Client: Which surface of the target does this nanobody cover?

Consultant: It lies across several strands and an adjoining loop of an HPF/RaiA family ribosome-associated protein from Gammaproteobacteria.

Client: Here is the target: MHIEINAADGVERSAALDDHIRERLERVERHHGNRLTQIIVHLKDTNARKGGVDKLCGMEARPTGLDPISVHAVDTDIYLAVRDASEKLDRAIEHRLGRQAAGQ

And the starting nanobody: QVQLVESGGGLVRTGGSLRLSCAASGSDSRILLVKWYRQAPGLQREWIATIAFNGLTSYASSVEGRFTGSRENEETVYLYLNNLEPEDTAVYYCEVITAQGFASYWGQGTQVTVSS

Computed backbone of the complex, before any changes:
Amino acid sequence: MHIEINAADGVERSAALDDHIRERLERVERHHGNRLTQIIVHLKDTNARKGGVDKLCGMEARPTGLDPISVHAVDTDIYLAVRDASEKLDRAIEHRLGRQAAGQ
Amino acid sequence: QVQLVESGGGLVRTGGSLRLSCAASGSDSRILLVKWYRQAPGLQREWIATIAFNGLTSYASSVEGRFTGSRENEETVYLYLNNLEPEDTAVYYCEVITAQGFASYWGQGTQVTVSS
């Protein structure tokens, strides 16, 4: 499973942030990685203001043979936005693939 | 394209209240957050509030405790301006950020004038 990380508008990519993203996606990879080709992560800081709700994280998972699954999170802290998006992604994939399994 | 309309500005006395509205139309993409700014004559535009569609909010210290933002529906956000002072006189703008590409859209602004 390939992870692509795109940082825009006020988000500086660092080794620490990259490590955090990959760590948070470990659960998704363990649960669903053999059914995914790619996860694309999008990061944006909409205003570098102290204490603002201005950090965006979008995640798109690409399951083999199915339409992409997208989730988004917003927080004051980019690390929390990443965590929240990864948790939403894990649930969204489980819901999509769980429905498919139940139909068997 | 998103079209934004701010409204609810006007003339109010010191200590008064107003409700500003930011209404977005024409968007095929989900709105993630709305940001409010104001610009007084001769000054730079100032961020004052963020209302995220997940329920989180944040405020600049200059307005915290007096201004409250809330989402009315998927296209409209309100900003309640309470205990207004002459220093709050400005044109108020909203900016909408959507999920697709994190695209940003701006309104034309609404004038708030606070008289002593």
């Amino acid at each position: 499973m390939h992870i692509e990380i795109n940082a825009a508008d006020g988000v500086e990519r660092s080794a620490a942030l990259d490590d955090h993203i990959r760590e948070r996606l470990e659960r998704v990879e363990r649960h669903h990685g053999n059914r995914l080709t790619q996860i694309i992560v999008h990061l944006k800081d909409t205003n570098a203001r102290k204490g603002g709700v201005d950090k965006l994280c979008g995640m798109e998972a690409r399951p083999t043979g199915l339409d992409p699954i997208s989730v988004h999170a917003v927080d004051t802290d980019i690390y929390l936005a990443v965590r929240d998006a990864s948790e939403k992604l894990d649930r969204a994939i489980e819901h999509r693939l769980g429905r498919q399994a139940a139909g068997q | 394209q998103v079209q934004l309309v701010e409204s609810g500005g006007g003339l109010v006395r010191t200590g008064g209240s107003l409700r500003l509205s930011c209404a977005a139309s024409g968007s095929d993409s989900r709105i993630l957050l709305v940001k409010w700014y104001r610009q007084a004559p001769g000054l730079q535009r100032e961020w004052i509030a963020t209302i995220a569609f997940n329920g989180l909010t944040s405020y600049a210290s200059s307005v915290e405790g007096r201004f409250t933002g809330s989402r009315e529906n998927e296209e409209t956000v309100y900003l309640y301006l309470n205990n207004l002072e002459p220093e709050d006189t400005a044109v108020y703008y909203c900016e909408v950020i959507t999920a697709q590409g994190f695209a940003s859209y701006w309104g034309q602004g609404t004038q708030v004038t606070v008289s002593s």

Consultant: Numbering runs sequentially along each chain, without an antibody scheme. Every structure and outcome here is computed, so a change in binding is a prediction and not a measurement.

Client: The first candidate changes the binder with K35->L, S58->E and G101->R. In CDR1, K35 hydrogen-bonds to the backbone of target T46. In CDR2, S58 touches target G52 and bonds to the V53 backbone. G101, in CDR3, has no lasting contact.

Consultant: The modelled interaction gets stronger, making this the parent sequence. L35 packs on target T46, and R101 grazes target H42. E58 keeps the backbone bond and adds a salt bridge to target R49. That charge pairing plausibly helps, though the changes are not separated.

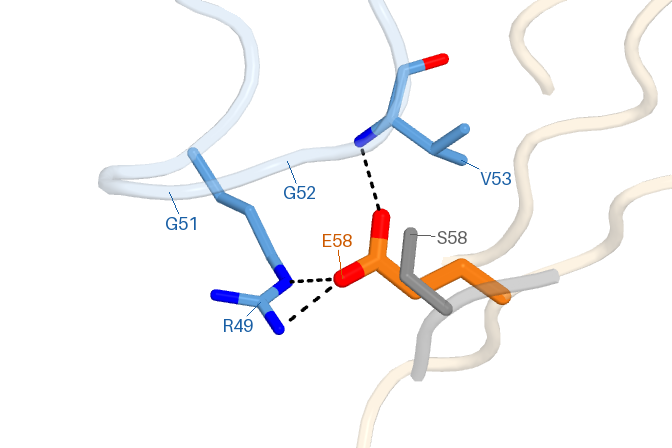
Binder S58->E beside target R49, G52 and V53, with the old side chain gray, the new one orange and the target blue. Here and below, any dashes link polar atoms that lie close in one sampled model; the discussion ignores those that don't recur across predictions.

Client: What about L35->M with F53->Y? Binder L35 rests on target T46, and CDR2's F53 on target H72, A73 and V74.

Consultant: It is predicted to bind worse. M35 also reaches target A48, and Y53 adds hydrogen bonds to the target's H72 backbone and K88. The extra contacts don't explain the decline, although polar groups must shed water to form such bonds.

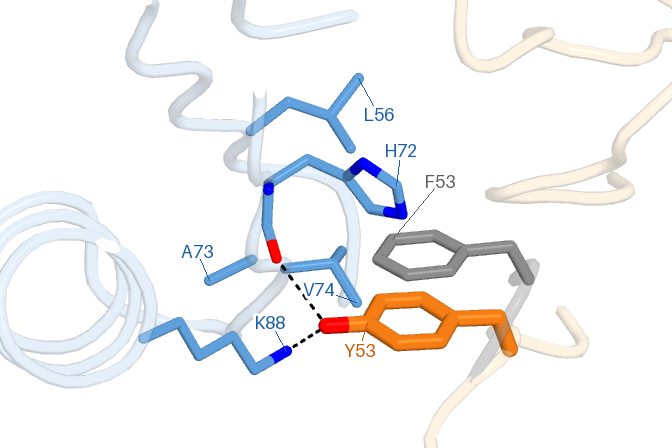
Binder F53->Y near target H72, A73, V74 and K88.

Client: Suppose L35->K and E58->S restore the starting residues, replacing the leucine on target T46 and the glutamate paired with target R49.

Consultant: Binding is predicted to weaken. K35 regains its backbone bond, but the salt bridge goes, and binder F53 slips off target H72 and A73. Since R101 remains, L35 and E58 appear to matter as a pair, in unknown shares.

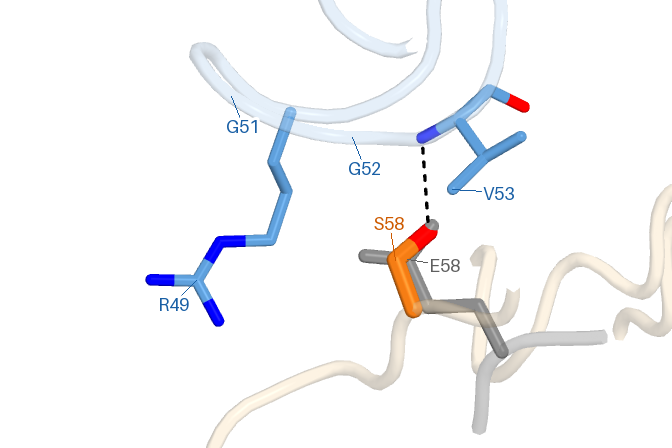
Binder E58->S beside target R49, G52 and V53.

Client: How about R30->N, L32->M and A52->Y? In CDR1, R30 brushes target H72 and L32 packs against it. CDR2's A52 touches target V74.

Consultant: This is predicted to be strongly deleterious, with no reliable binding arrangement. Tyrosine may be too large for the alanine's space, but any of these changes could be responsible.

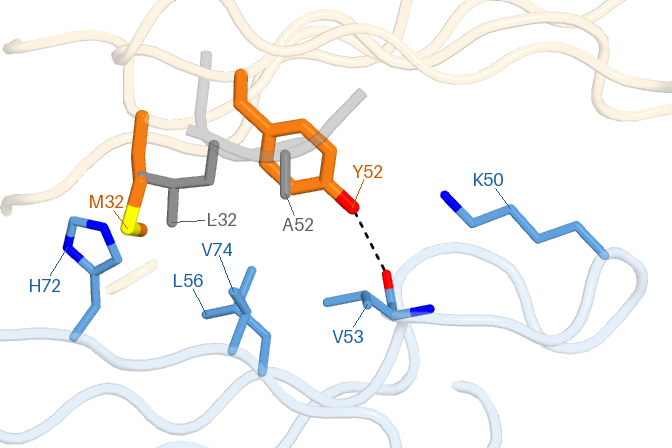
Binder A52->Y and L32->M near target V53, H72 and V74.

Client: In CDR3, take A99->L and R101->Q. A99 only skims target H72, and R101 target H42.

Consultant: The modelled interaction gets much weaker. L99 packs on target H72, while Q101 holds no stable contact. Binder F102 loses target H72, and binder T50 loses target V53. The leucine may displace a neighbor, though its effect isn't isolated.

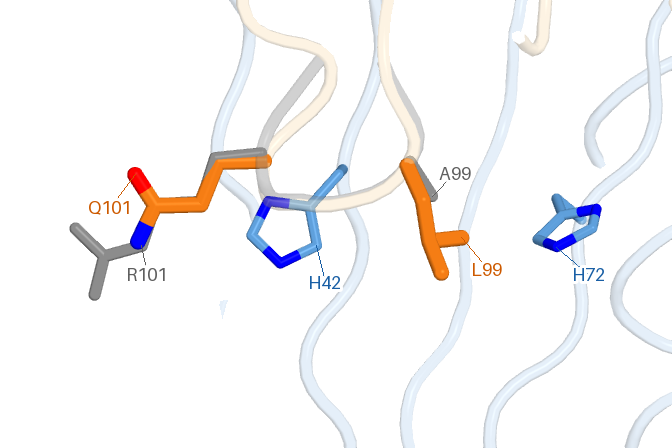
Binder A99->L and R101->Q with target H42 and H72.

Client: And L35->F with S104->L? Binder L35 sits on target T46, while CDR3's S104 hardly reaches target K44.

Consultant: That candidate is predicted to bind far worse, and its placement is uncertain. Both side chains grow, so crowding at either site is possible.

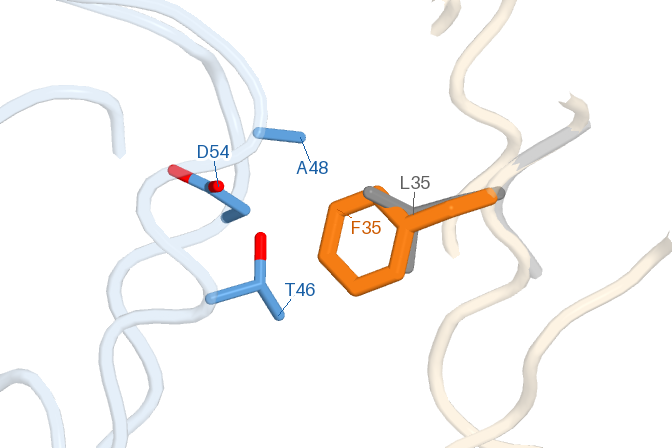
Binder L35->F, overlaid on the parent's pose, near target T46, A48 and D54.

Client: Consider L33->H, A99->F and S104->Y. CDR1's L33 packs on target D54, while A99 and S104 lightly touch target H72 and K44, respectively.

Consultant: They are predicted to weaken binding greatly, leaving no dependable pose. The rings may not fit this close to the target, but I can't single one out.

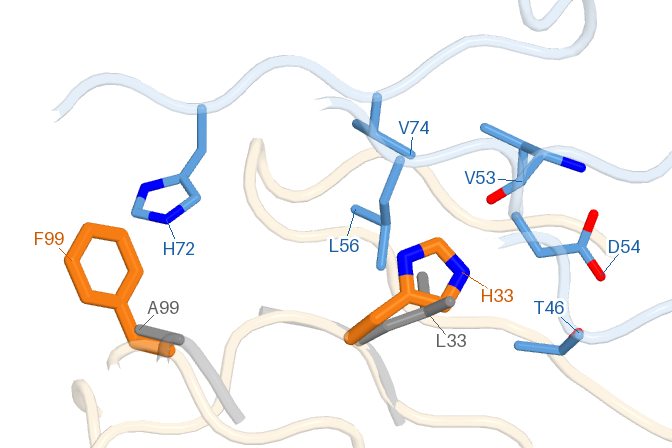
Binder L33->H and A99->F, overlaid on the parent's pose, near target D54, L56 and H72.

Client: What does F102->L do alone? This CDR3 phenylalanine contacts target H42, L43, K44, L56, C57 and H72, and its backbone bonds to K44.

Consultant: It is predicted to be beneficial and joins the parent sequence. L102 gives up target H72 but keeps the rest, including the backbone bond. Binder R101 now packs on target H42, and framework Y37 on target A48, although binder T50 and A52 lose contacts. A smaller hydrophobic side chain probably lets the loop settle better against the strands.

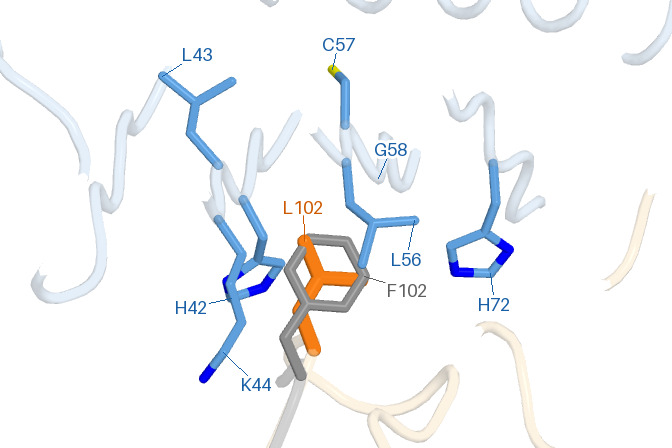
Binder F102->L among target H42, K44, L56 and H72.

Client: Now L56->N and E58->L, in CDR2. Binder L56 packs on target V53. E58 pairs with target R49, touches G52 and bonds to the V53 backbone.

Consultant: The modelled interaction becomes far weaker, with no trustworthy pose. Leucine cannot form the salt bridge, and asparagine is a polar partner for valine, so either could contribute.

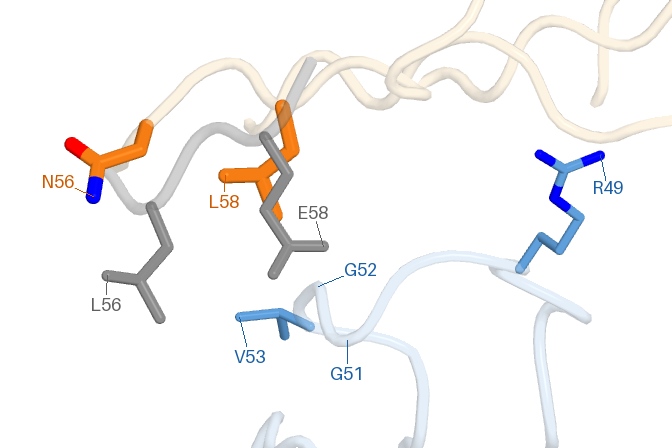
Binder E58->L and L56->N beside target R49, G52 and V53.

Client: What of L33->Y, L56->K and I97->K? Binder L33 touches target D54 and L56, binder L56 touches target V53, and CDR3's I97 lies on target K44, T46 and L56.

Consultant: Much worse binding is predicted, and the complex has no convincing arrangement. Lysines replace hydrophobic packing, one beside the positive target K44, which is a plausible cost. The tyrosine's part is unresolved.

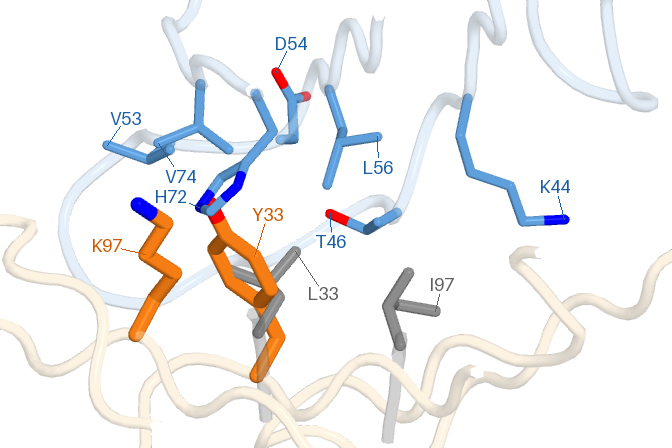
Binder L33->Y and I97->K near target K44, T46, D54 and L56.

Client: Another candidate has L32->S, E58->R and L102->F. Binder L32 packs on target H72, E58 pairs with target R49, and L102 covers the strands around target K44.

Consultant: It is predicted to be severely deleterious, and no clear pose emerges. Earlier designs dock with F102, so suspicion falls more on lost packing at binder position 32, or on R58 repelling target R49.

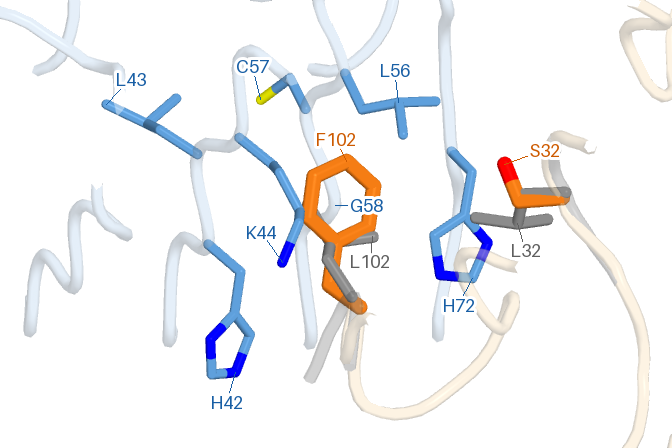
Binder L102->F and L32->S, overlaid on the parent's pose, near target H42, K44, L56 and H72.

Client: How do L56->A and S104->T fare? Binder L56 rests on target V53, and S104 makes only glancing contact with target K44.

Consultant: Together they are predicted to strengthen binding, and both enter the parent sequence. A56 still packs on target V53, and T104 hydrogen-bonds to target K44, while binder L102 loses target C57. A methyl group seems enough beside the valine, and threonine may position its hydroxyl better than serine, but neither change can take sole credit.

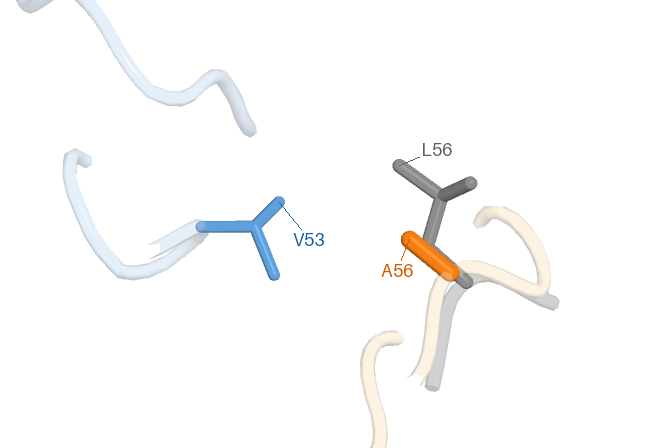
Binder L56->A next to target V53.

Client: Then L32->T with I97->F? Binder L32 packs on target L56 and H72, and I97 on target K44 and L56.

Consultant: The modelled interaction gets drastically weaker, without a credible pose. Both residues border target L56, so shortening one and enlarging the other may spoil the fit there.

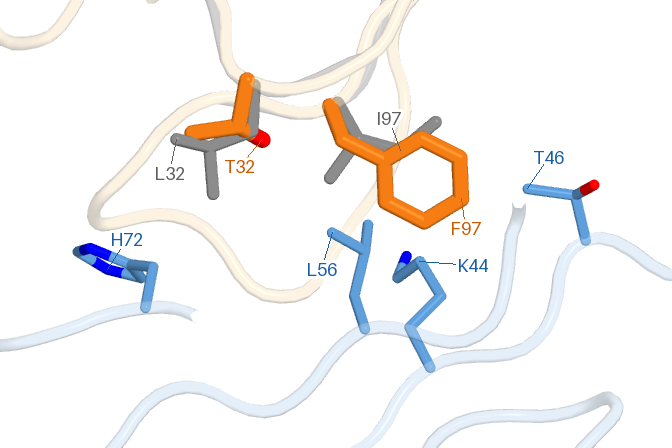
Binder I97->F and L32->T, overlaid on the parent's pose, near target K44, L56 and H72.

Client: What about just R101->N? The binder's arginine packs on target H42.

Consultant: That is predicted to be about neutral, and the parent sequence keeps R101. N101 packs on the same histidine and hydrogen-bonds to it, suggesting that positive charge isn't essential here.

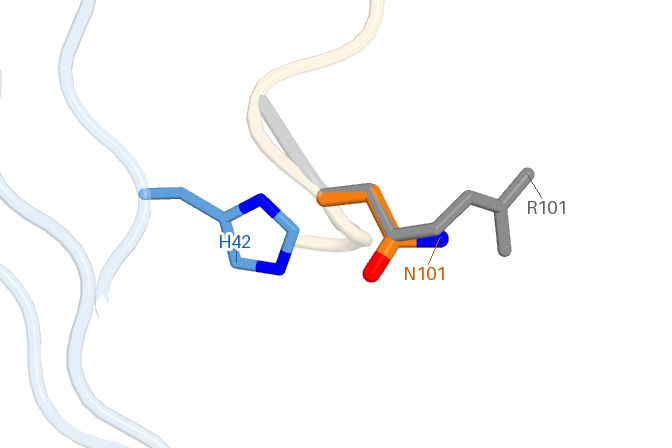
Binder R101->N beside target H42.

Client: And F53->L? The binder's ring spans target H72, A73 and V74.

Consultant: This candidate is predicted to bind worse. L53 only just reaches target V74, so leucine apparently lacks the breadth to cover that stretch of strand.

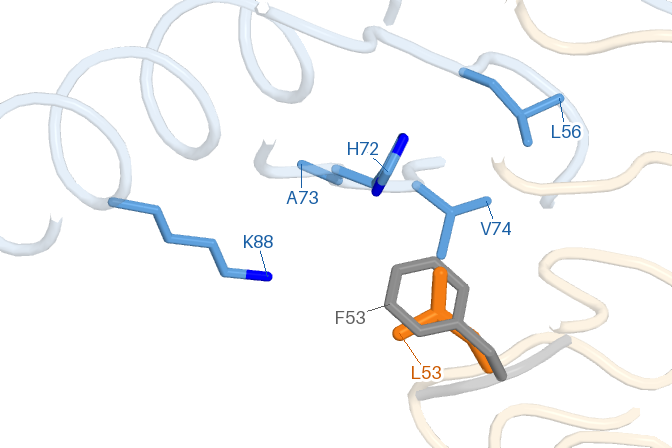
Binder F53->L near target H72, A73 and V74.

Client: In CDR3, what happens with A103->P? The alanine has only marginal contact with target K44.

Consultant: Proline is predicted to weaken binding sharply, leaving the pose unresolved. It restricts the backbone and removes an amide hydrogen, which may disturb the neighboring binder L102 and its backbone bond to target K44.

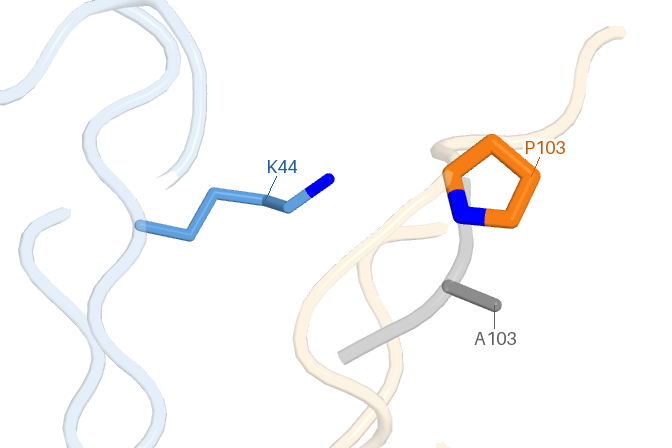
Binder A103->P, overlaid on the parent's pose, beside target K44.

Client: How about L35->G, where the binder's leucine packs on target T46?

Consultant: The modelled interaction gets weaker. G35 makes no sustained contact, so the leucine's packing probably contributes, though glycine may also loosen the binder's strand.

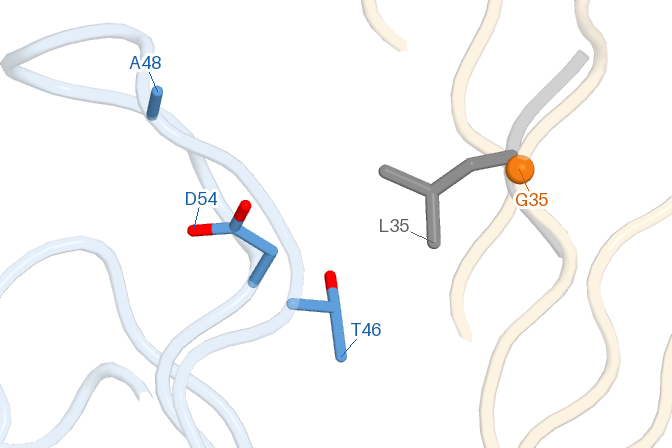
Binder L35->G near target T46, A48 and D54.

Client: Which design comes out best overall?

Consultant: The parent sequence carrying K35->L, L56->A, S58->E, G101->R, F102->L and S104->T. It is predicted to bind far better than the start, with a confidently modelled interface.

Its sequence is: QVQLVESGGGLVRTGGSLRLSCAASGSDSRILLVLWYRQAPGLQREWIATIAFNGATEYASSVEGRFTGSRENEETVYLYLNNLEPEDTAVYYCEVITAQRLATYWGQGTQVTVSS

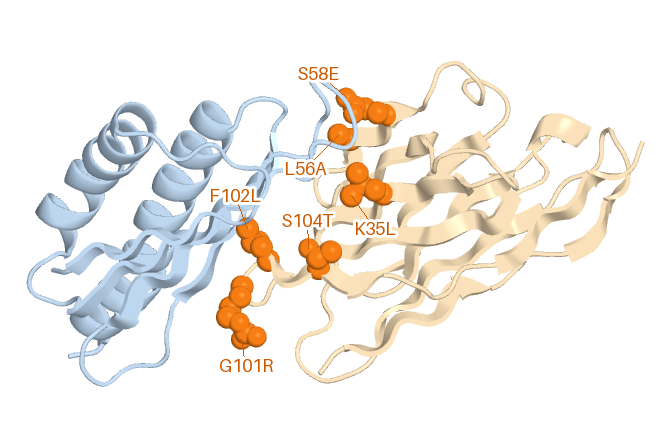
The whole final complex, with the target pale blue, the binder pale orange and side chains that differ from the start as orange spheres.

Client: So what does this target want from a binder?

Consultant: The predictions favor closely fitted hydrophobic side chains with well-placed polar partners. Single changes support leucine at binder 102 on the strands around target K44, phenylalanine at 53 across target H72 to V74, and leucine at 35 on target T46. Binder 101 accepts arginine or asparagine against target H42.

Combined changes, less conclusively, favor glutamate at binder 58 facing target R49, alanine at 56 on target V53, and threonine at 104 bonding to target K44. They also favor keeping binder L32, L33 and I97 around target L56.

The predictions argue against proline at binder 103, glycine at 35 and leucine at 53. More tentatively, avoid bulky residues at binder 52, 99 and 104, and positive charge at 58 or 97. Extra contacts alone don't ensure better predicted binding.